Substitutions in a minibinder against an Erysipelothrix transcriptional repressor

The target was a transcriptional repressor from Erysipelothrix sp.

Target sequence: MSYRTKQRDTLLDAIISYDEVPFTADQLLLDLMNSKEKVSKATLYRNLDKFEQEGLLRKYFIQPQEGAMYQYIGNHQNCEEHYHSVCYHCGRLFHVKCSIVDDLQSHFMDDHNFKIDLHRTLLYGICDGCQTVGA

Starting binder sequence: GEVSEEEVEEFAEEIVRLKEEYGMNPYAIFRALLEKYGIERLQELLRKLLRRRRLPRDVRIIAYQVLRAFLDYYFEQNQ

Co-folded model of the target and the binder:
């Protein structure tokens, strides 16, 4: 049984409202500006780190100006079995599962004695939507 | 009232115009938007803009910088 506080529940509710859309700590602060549960930026970062440690969030980076990006994964905890692709243009994160990706894991272990960390590995690129939008 | 998707799109275009055409820095953009919309509407516009599934990179970076200026202003005023 995990311990829960009113502050933790308020933060989780805000996080879950993003569904699979990534967010930053500043976006959460914006959501909570008028909340009865006031949360400092430092406290928010500590809770986000704890949620990531618990496996409820995935943390990644796109642009220095944005800081850390987070995605809620509490309802899909088996997503760690896929590679993740990030569009560096719009920030969308999506899952990739195909035999070539599985072969890549095996190749690195067999030929380089290197175990790819799927949880931390990101494939940066440009999604189809951003490719069709003019400069 | 509630902010429509059309208003969010116009807001995105406004931010880009203020940056690209008028050469305004993010804090200046924030102050202009605060004066025009007020705290509550600016909060809702920023919230909806940054939640869009697809947002061009330049718009996203500018909007985030405006968000940071807004939060700094708001929390300094409510200490």
């Amino acid at each position: 049984m995990s311990y829960r506080t009113k502050q933790r529940d308020t933060l989780l509710d805000a996080i879950i409202s993003y569904d699979e859309v990534p967010f930053t700590a500043d976006q959460l602060l914006l959501d909570l500006m008028n909340s009865k549960e006031k949360v400092s930026k430092a406290t928010l970062y500590r809770n986000l780190d704890k949620f990531e440690q618990e496996g409820l969030l995935r943390k990644y980076f796109i642009q220095p100006q944005e800081g850390a990006m987070y995605q809620y994964i509490g309802n899909h905890q088996n997503c760690e079995e896929h590679y993740h692709s990030v569009c560096y243009h719009c920030g969308r994160l999506f899952h990739v599962k195909c035999s070539i990706v599985d072969d890549l894991q095996s190749h690195f272990m067999d030929d380089h004695n290197f175990k790819i960390d799927l949880h931390r590995t990101l494939l940066y690129g440009i999604c189809d939507g951003c490719q069709t939008v003019g400069a | 009232g509630e902010v429509s998707e059309e208003e969010v799109e116009e807001f995105a275009e406004e931010i880009v115009r203020l940056k690209e055409e008028y050469g305004m820095n993010p804090y200046a953009i924030f102050r202009a938007l605060l004066e025009k919309y007020g705290i509550e509407r600016l909060q809702e516009l920023l919230r909806k803009l940054l939640r869009r599934r697809r947002l061009p990179r330049d718009v996203r970076i500018i909007a985030y910088q405006v968000l940071r200026a807004f939060l700094d202003y708001y929390f300094e005023q409510n200490q």

All structures and binding effects described here were computed and would need experiments to confirm them.

The first candidate carried Arg47Lys in helix 3 of the binder, where the arginine only grazed target Leu30 and Asp31. The substitution appeared to have no effect on predicted binding, and the starting design remained the reference, the best design so far. Lysine settled against both target residues, but this closer fit with the same charge brought no evident benefit.

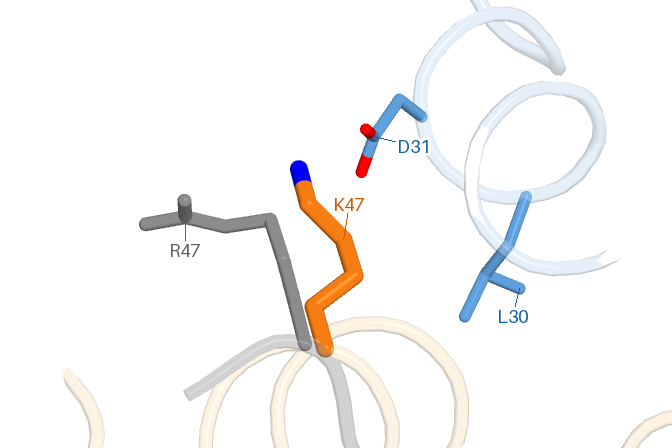
Binder Arg47Lys is shown beside target Leu30 and Asp31, with the old side chain gray, the new one orange and the target residues blue. The close-ups each come from a single predicted structure, whose polar contacts are dashed; some don't hold up in repeat predictions, and the text doesn't count them.

Ile39Val shortened a helix 3 side chain that lightly touched target Met33. The binder bearing it performed like the reference in the predictions and was set aside. Valine made no lasting target contact, suggesting that the original touch had contributed little.

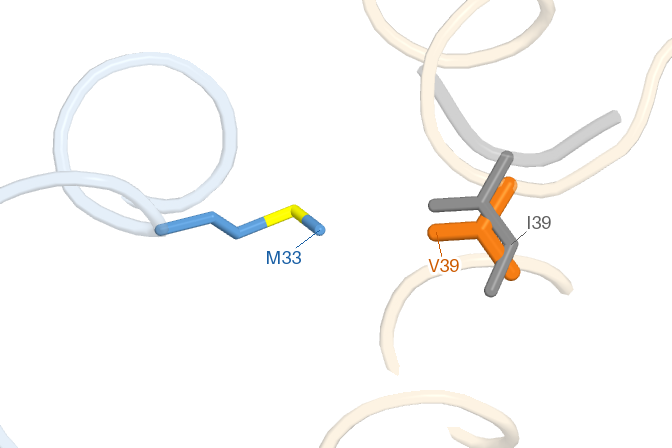
Binder Ile39Val is shown with target Met33.

Leu46Ala+Arg57Asn altered two binder helices. Leu46 in helix 3 brushed target Leu30, while Arg57 in helix 4 hydrogen-bonded to target Gln63 and lay against target His89, sharing a backbone hydrogen bond with it. The pair worsened predicted binding greatly and was dropped. Ala46 packed against target Leu30, but Asn57 kept only a faint contact with target Gln63. Binder Arg51 and Arg60 also lost hydrogen bonds to target Ser17 and the Tyr88 backbone, respectively. The loss of these polar links was a plausible cause, although neither substitution was tested alone.

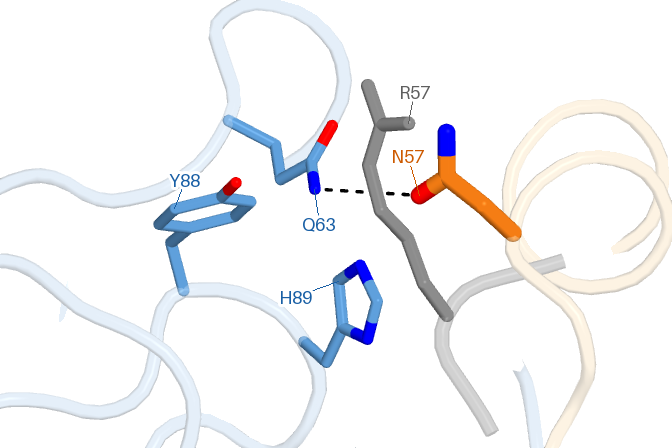
Binder Arg57Asn is shown with target Gln63, Tyr88 and His89.

The next candidate was Gln43Gly+Arg54His. Binder Gln43, in helix 3, rested on target Leu30 and Met33 and hydrogen-bonded to Asn34 and the Leu30 backbone. Binder Arg54, in the following loop, lay against target Cys90, Gly129 and Cys130 and bonded to the Gly129 backbone. Incorporating the pair boosted predicted affinity, and this candidate became the reference. Both new residues made only slight contact with the target, while binder Arg47 gained packing on target Leu30 and binder Ile61 on target Glu66. The smaller side chains may have let the helices settle better, but the contacts did not clearly explain the gain, and neither substitution could be credited separately.

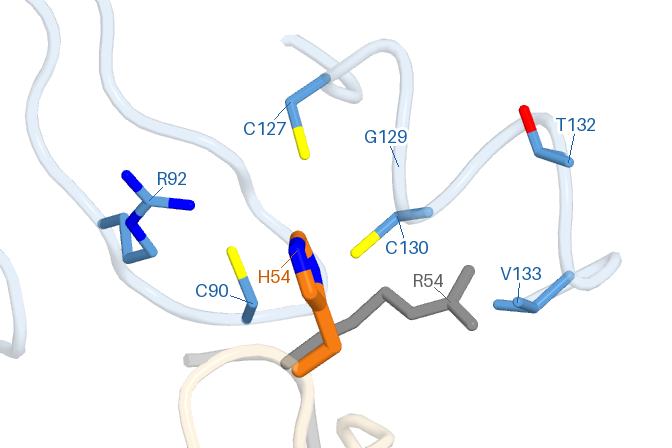
Binder Arg54His is shown with target residues including Cys90, Arg92, Gly129 and Cys130.

Leu46Ile+Arg60Gly replaced the binder leucine near target Leu30 together with a helix 4 arginine. That arginine formed a salt bridge with target Glu66, bonded to the backbone of target His89 and leaned on the adjacent Cys90. With this pair, the modelled complex seemed more loosely bound, and the reference stood. Ile46 packed on target Leu30, but Gly60 held no target contact, and binder Leu50 and Arg57 lost hydrogen bonds to target Gln27 and Gln63, respectively. Removing a charge pair and placing flexible glycine in a helix could both have been costly, though a contribution from Ile46 could not be excluded.

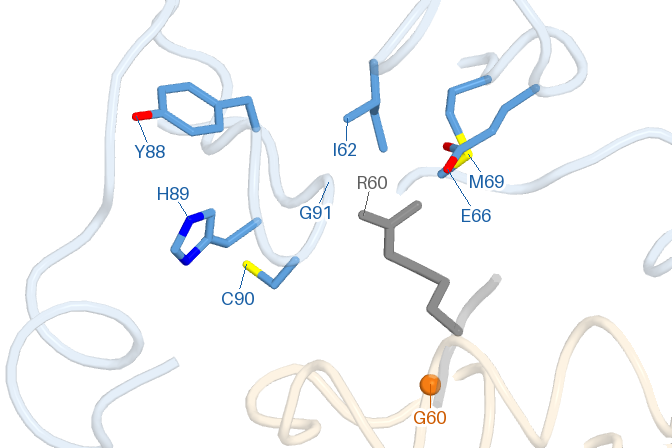
Binder Arg60Gly is shown with target residues including Glu66, Tyr88, His89 and Cys90.

Glu44Gln removed a negative charge from a helix 3 position that had no persistent contact with the target. It appeared to leave computed binding unchanged and was not kept. Glutamine also found no partner, so the charge here probably mattered little.

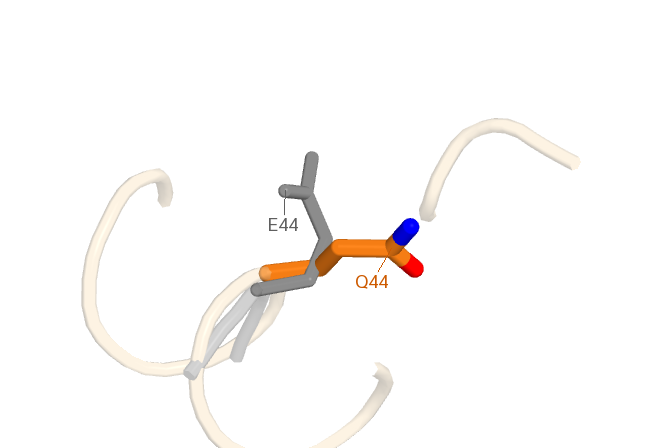
Binder Glu44Gln is shown, with no target residue close enough to draw.

Tyr64Gln replaced a helix 4 aromatic residue that lay against target Thr24, Gln27, Glu66 and Met69 and hydrogen-bonded to Gln27. The binder bearing it outperformed the reference in the predictions and took its place. Gln64 touched fewer residues, packing against target Glu66 and forming a hydrogen bond with it. A flexible amide able to donate a hydrogen bond to a carboxylate may have suited this largely polar patch better than a bulky ring.

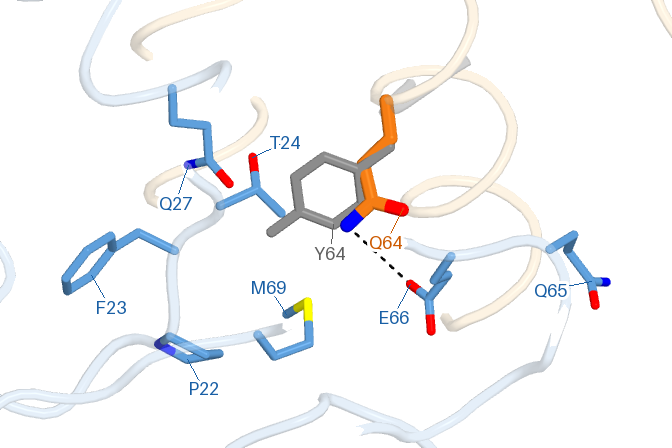
Binder Tyr64Gln is shown with target residues including Thr24, Gln27, Glu66 and Met69.

Arg47Lys was then tried on the new reference, in which binder Arg47 rested on target Leu30 and formed a salt bridge with target Asp31. The substitution tended to leave predicted binding alone, and arginine was retained. Lysine kept the packing without the salt bridge, which suggested that this particular charge pair was dispensable.

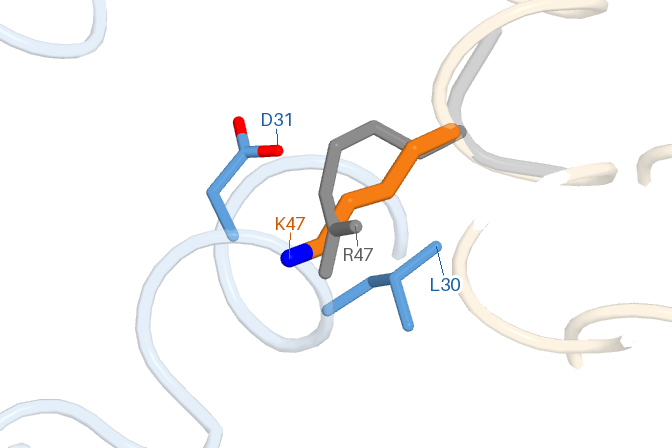
Binder Arg47Lys is shown with target Leu30 and Asp31.

Leu67Lys put a charge in helix 4, where the leucine nestled against target Asp26, Gln27 and Leu30. Incorporating it sharply reduced predicted affinity, and it was rejected. The binder could no longer be placed reliably on the target, so no new contacts could be assigned. Leucine probably supplied essential nonpolar packing, and the nearby target Asp26 apparently could not offset the cost of burying a charged amine.

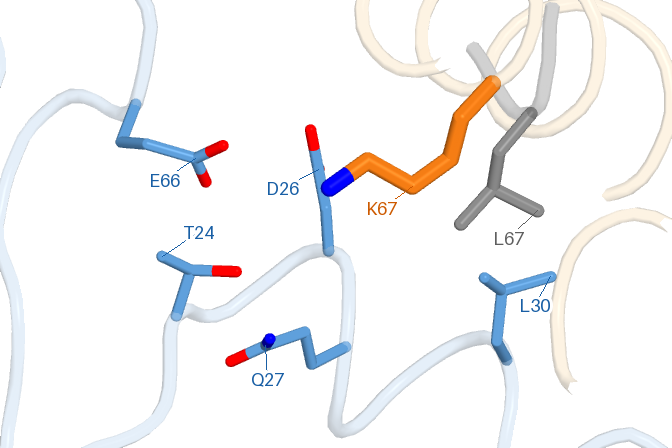
Binder Leu67Lys is shown with target Thr24, Asp26, Gln27, Leu30 and Glu66.

Gln65Met changed a helix 4 residue of the binder that had no stable partner on the target. With it, the modelled complex seemed just as tightly bound, and the reference was unchanged. Methionine packed against the target's own Gln65, and binder Gln64 added hydrogen bonds to target Thr24 and Gln27, while binder Arg57 lost its packing on target Gln63. These changes may have been minor or may have cancelled out.

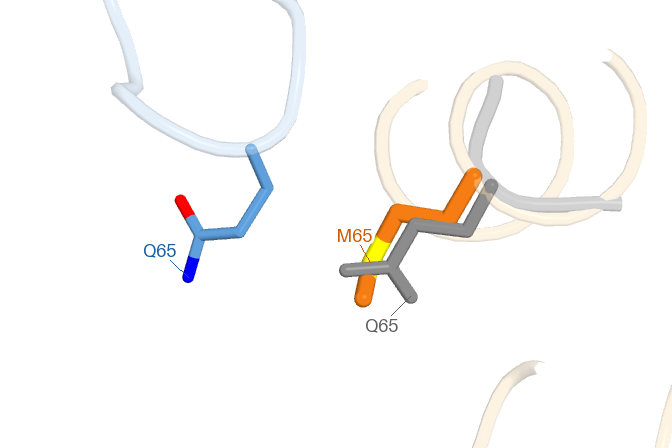
Binder Gln65Met is shown with the target's Gln65.

Pro26Ala+Tyr27Lys altered two neighbours in binder helix 2, neither of which engaged the target. The pair appeared to make no difference to predicted binding and was not carried forward. The new residues also stayed out of the interface, which probably explained why such different chemistry was tolerated.

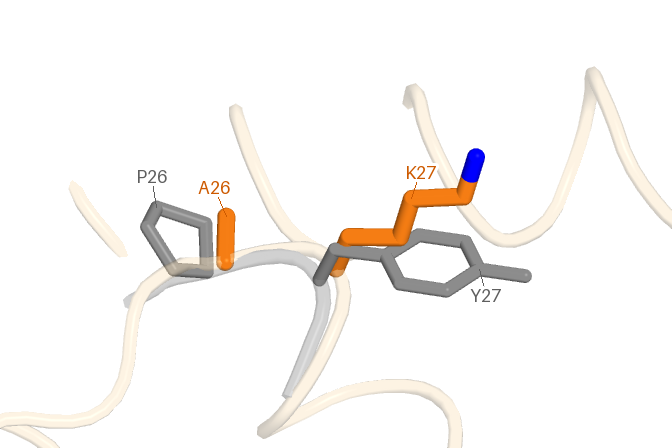
Binder Pro26Ala+Tyr27Lys is shown, with no target residue near enough to draw.

Ile39Phe enlarged a helix 3 side chain that no longer made regular contact with the target. The binder bearing it was predicted to perform like the reference, so isoleucine stayed. The ring reached target Met33, but this result and the earlier valine both implied that contact from position 39 counted for little.

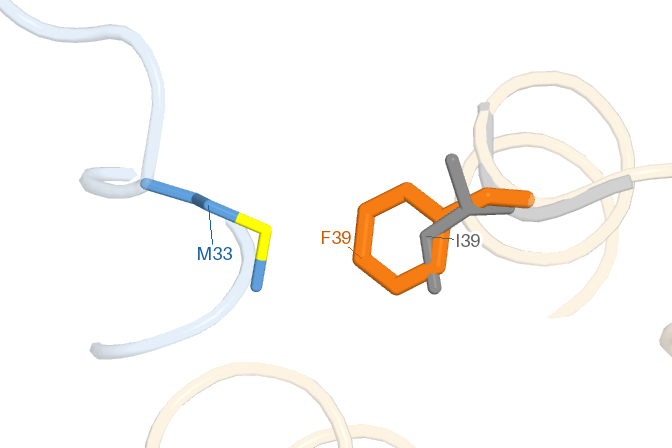
Binder Ile39Phe is shown with target Met33.

Glu20Asp shortened an acidic side chain in binder helix 1, outside the interface. It tended to leave computed binding as it was and was not adopted. Aspartate preserved the charge and likewise had no target partner, so there was probably little for the target to sense.

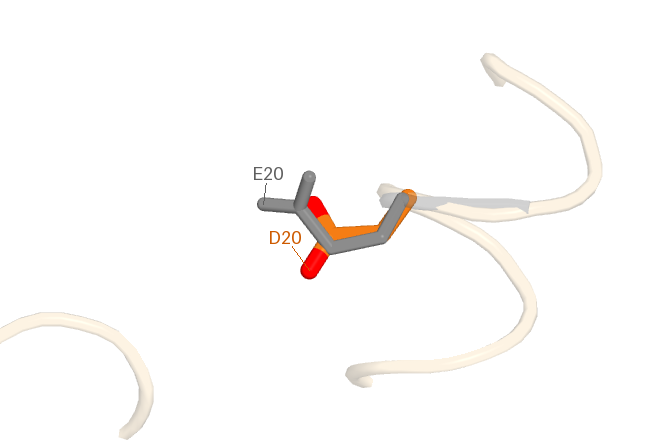
Binder Glu20Asp is shown, with no target residue within drawing range.

Glu21Lys reversed the charge of the adjacent binder residue, which also lacked a steady target contact. Incorporating it did not alter predicted affinity, and the reference stood. Lysine stayed clear of the target, although binder Gln64 and Arg57 shifted their contacts just as they had with Gln65Met. The same shifts arising from unrelated substitutions suggested that these side chains had comparably favorable alternative arrangements.

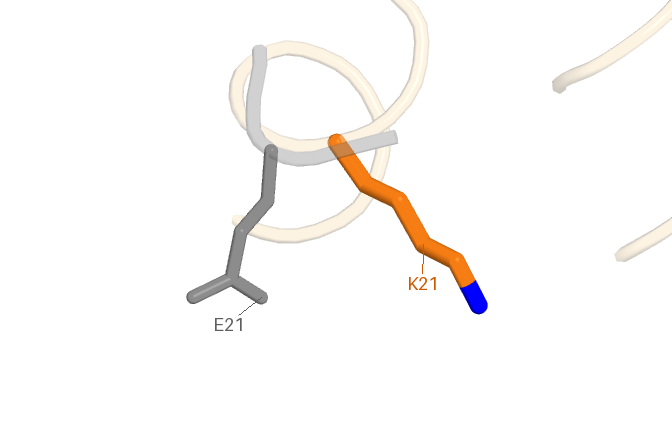
Binder Glu21Lys is shown, with no target residue close enough to include.

Glu9Asp changed another helix 1 residue with no settled target contact. With it, the modelled complex seemed as tightly bound as before, and glutamate was kept. Aspartate did not engage the target either, and binder Arg57 again lost its packing on target Gln63 at no apparent cost.

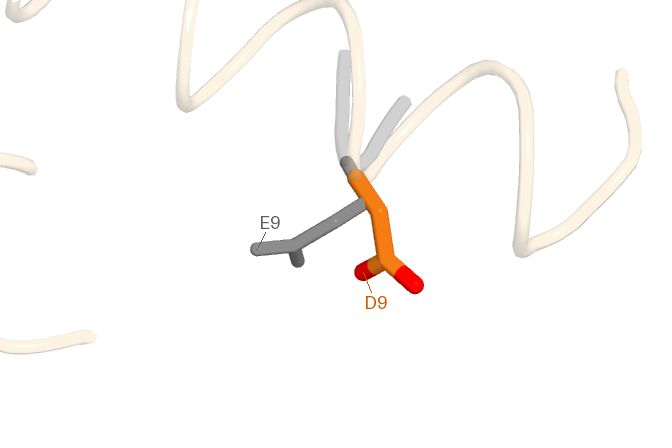
Binder Glu9Asp is shown, with no target residue near enough to appear.

Arg51Asp+Leu67Ile combined a charge reversal in helix 3 with a change of shape in helix 4. Binder Arg51 hydrogen-bonded to target Ser17, rested on target Tyr18 and formed a salt bridge with target Asp31, while binder Leu67 sat against target Asp26, Gln27 and Leu30. The pair appeared to impair predicted binding severely and was discarded. The binder shifted on the target, Asp51 held none of the arginine's contacts, and Ile67 kept only target Leu30. Binder Leu50 also lost its hydrogen bond to target Gln27, and binder Arg53 its salt bridge to target Glu20. Repulsion between Asp51 and target Asp31 was plausible, as was a poor fit of the beta-branched isoleucine, but their effects could not be separated.

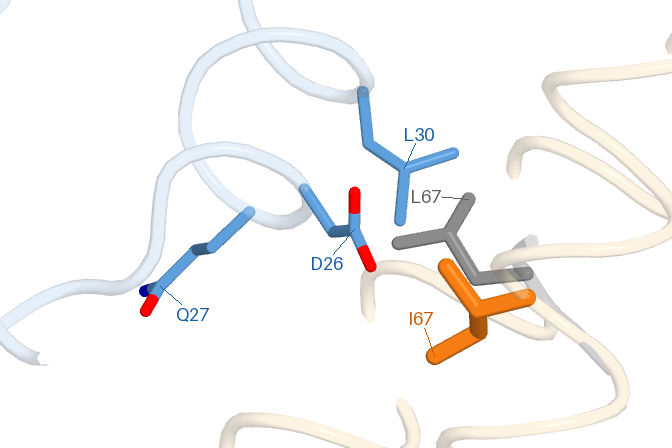
Binder Leu67Ile is shown with target Asp26, Gln27 and Leu30.

Gly43Lys restored a long side chain to helix 3, where glycine just skimmed target Leu30. The binder bearing it matched the reference in the predictions and did not replace it. Lysine lay across target Leu30 and Met33, much as the original glutamine had, so neither this packing nor the smallness of glycine seemed decisive.

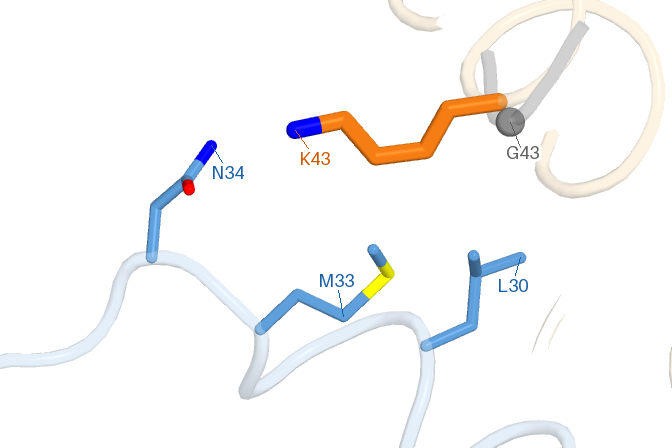
Binder Gly43Lys is shown with target Leu30, Met33 and Asn34.

The best design overall carried Gln43Gly+Arg54His+Tyr64Gln. It was predicted to bind better than the starting design, and its interface was modelled with confidence.

Final binder sequence: GEVSEEEVEEFAEEIVRLKEEYGMNPYAIFRALLEKYGIERLGELLRKLLRRRHLPRDVRIIAQQVLRAFLDYYFEQNQ

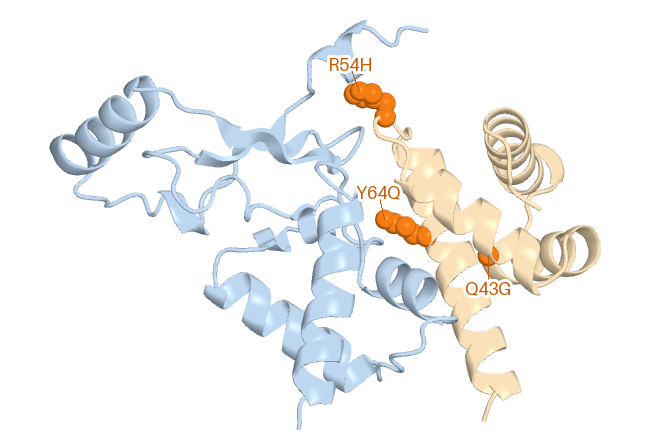
The whole final complex is shown with the target pale blue, the binder pale orange and the side chains changed by Gln43Gly+Arg54His+Tyr64Gln as orange spheres.

The predictions favored a binder that presented nonpolar side chains flanked by arginines, using helices 3 and 4 and the loop between them. Binder Leu67, Phe70, Leu71 and Tyr74 covered the target helix from Asp26 to Met33, with binder Leu50 against target Gln27. Binder Arg51, Arg53, Arg60 and Arg68 paired with target Asp31, Glu20, Glu66 and Asp26, respectively, while binder Arg57 held target His89. Among these binder positions, only 67 was tested alone. Support for arginine at 51, 57 and 60 came from paired substitutions, and for the others from modelled contacts only.

The predictions also preferred glutamine to tyrosine at binder position 64, facing target Glu66, and favored Gly43 with His54 over the starting pair. Added packing from binder positions 39, 43 and 65 brought no computed gain, nor did the changes tried in helices 1 and 2. What the predictions argued against was lysine in place of binder Leu67, and combinations that exchanged Arg51, Arg57 or Arg60 for a short neutral or acidic residue.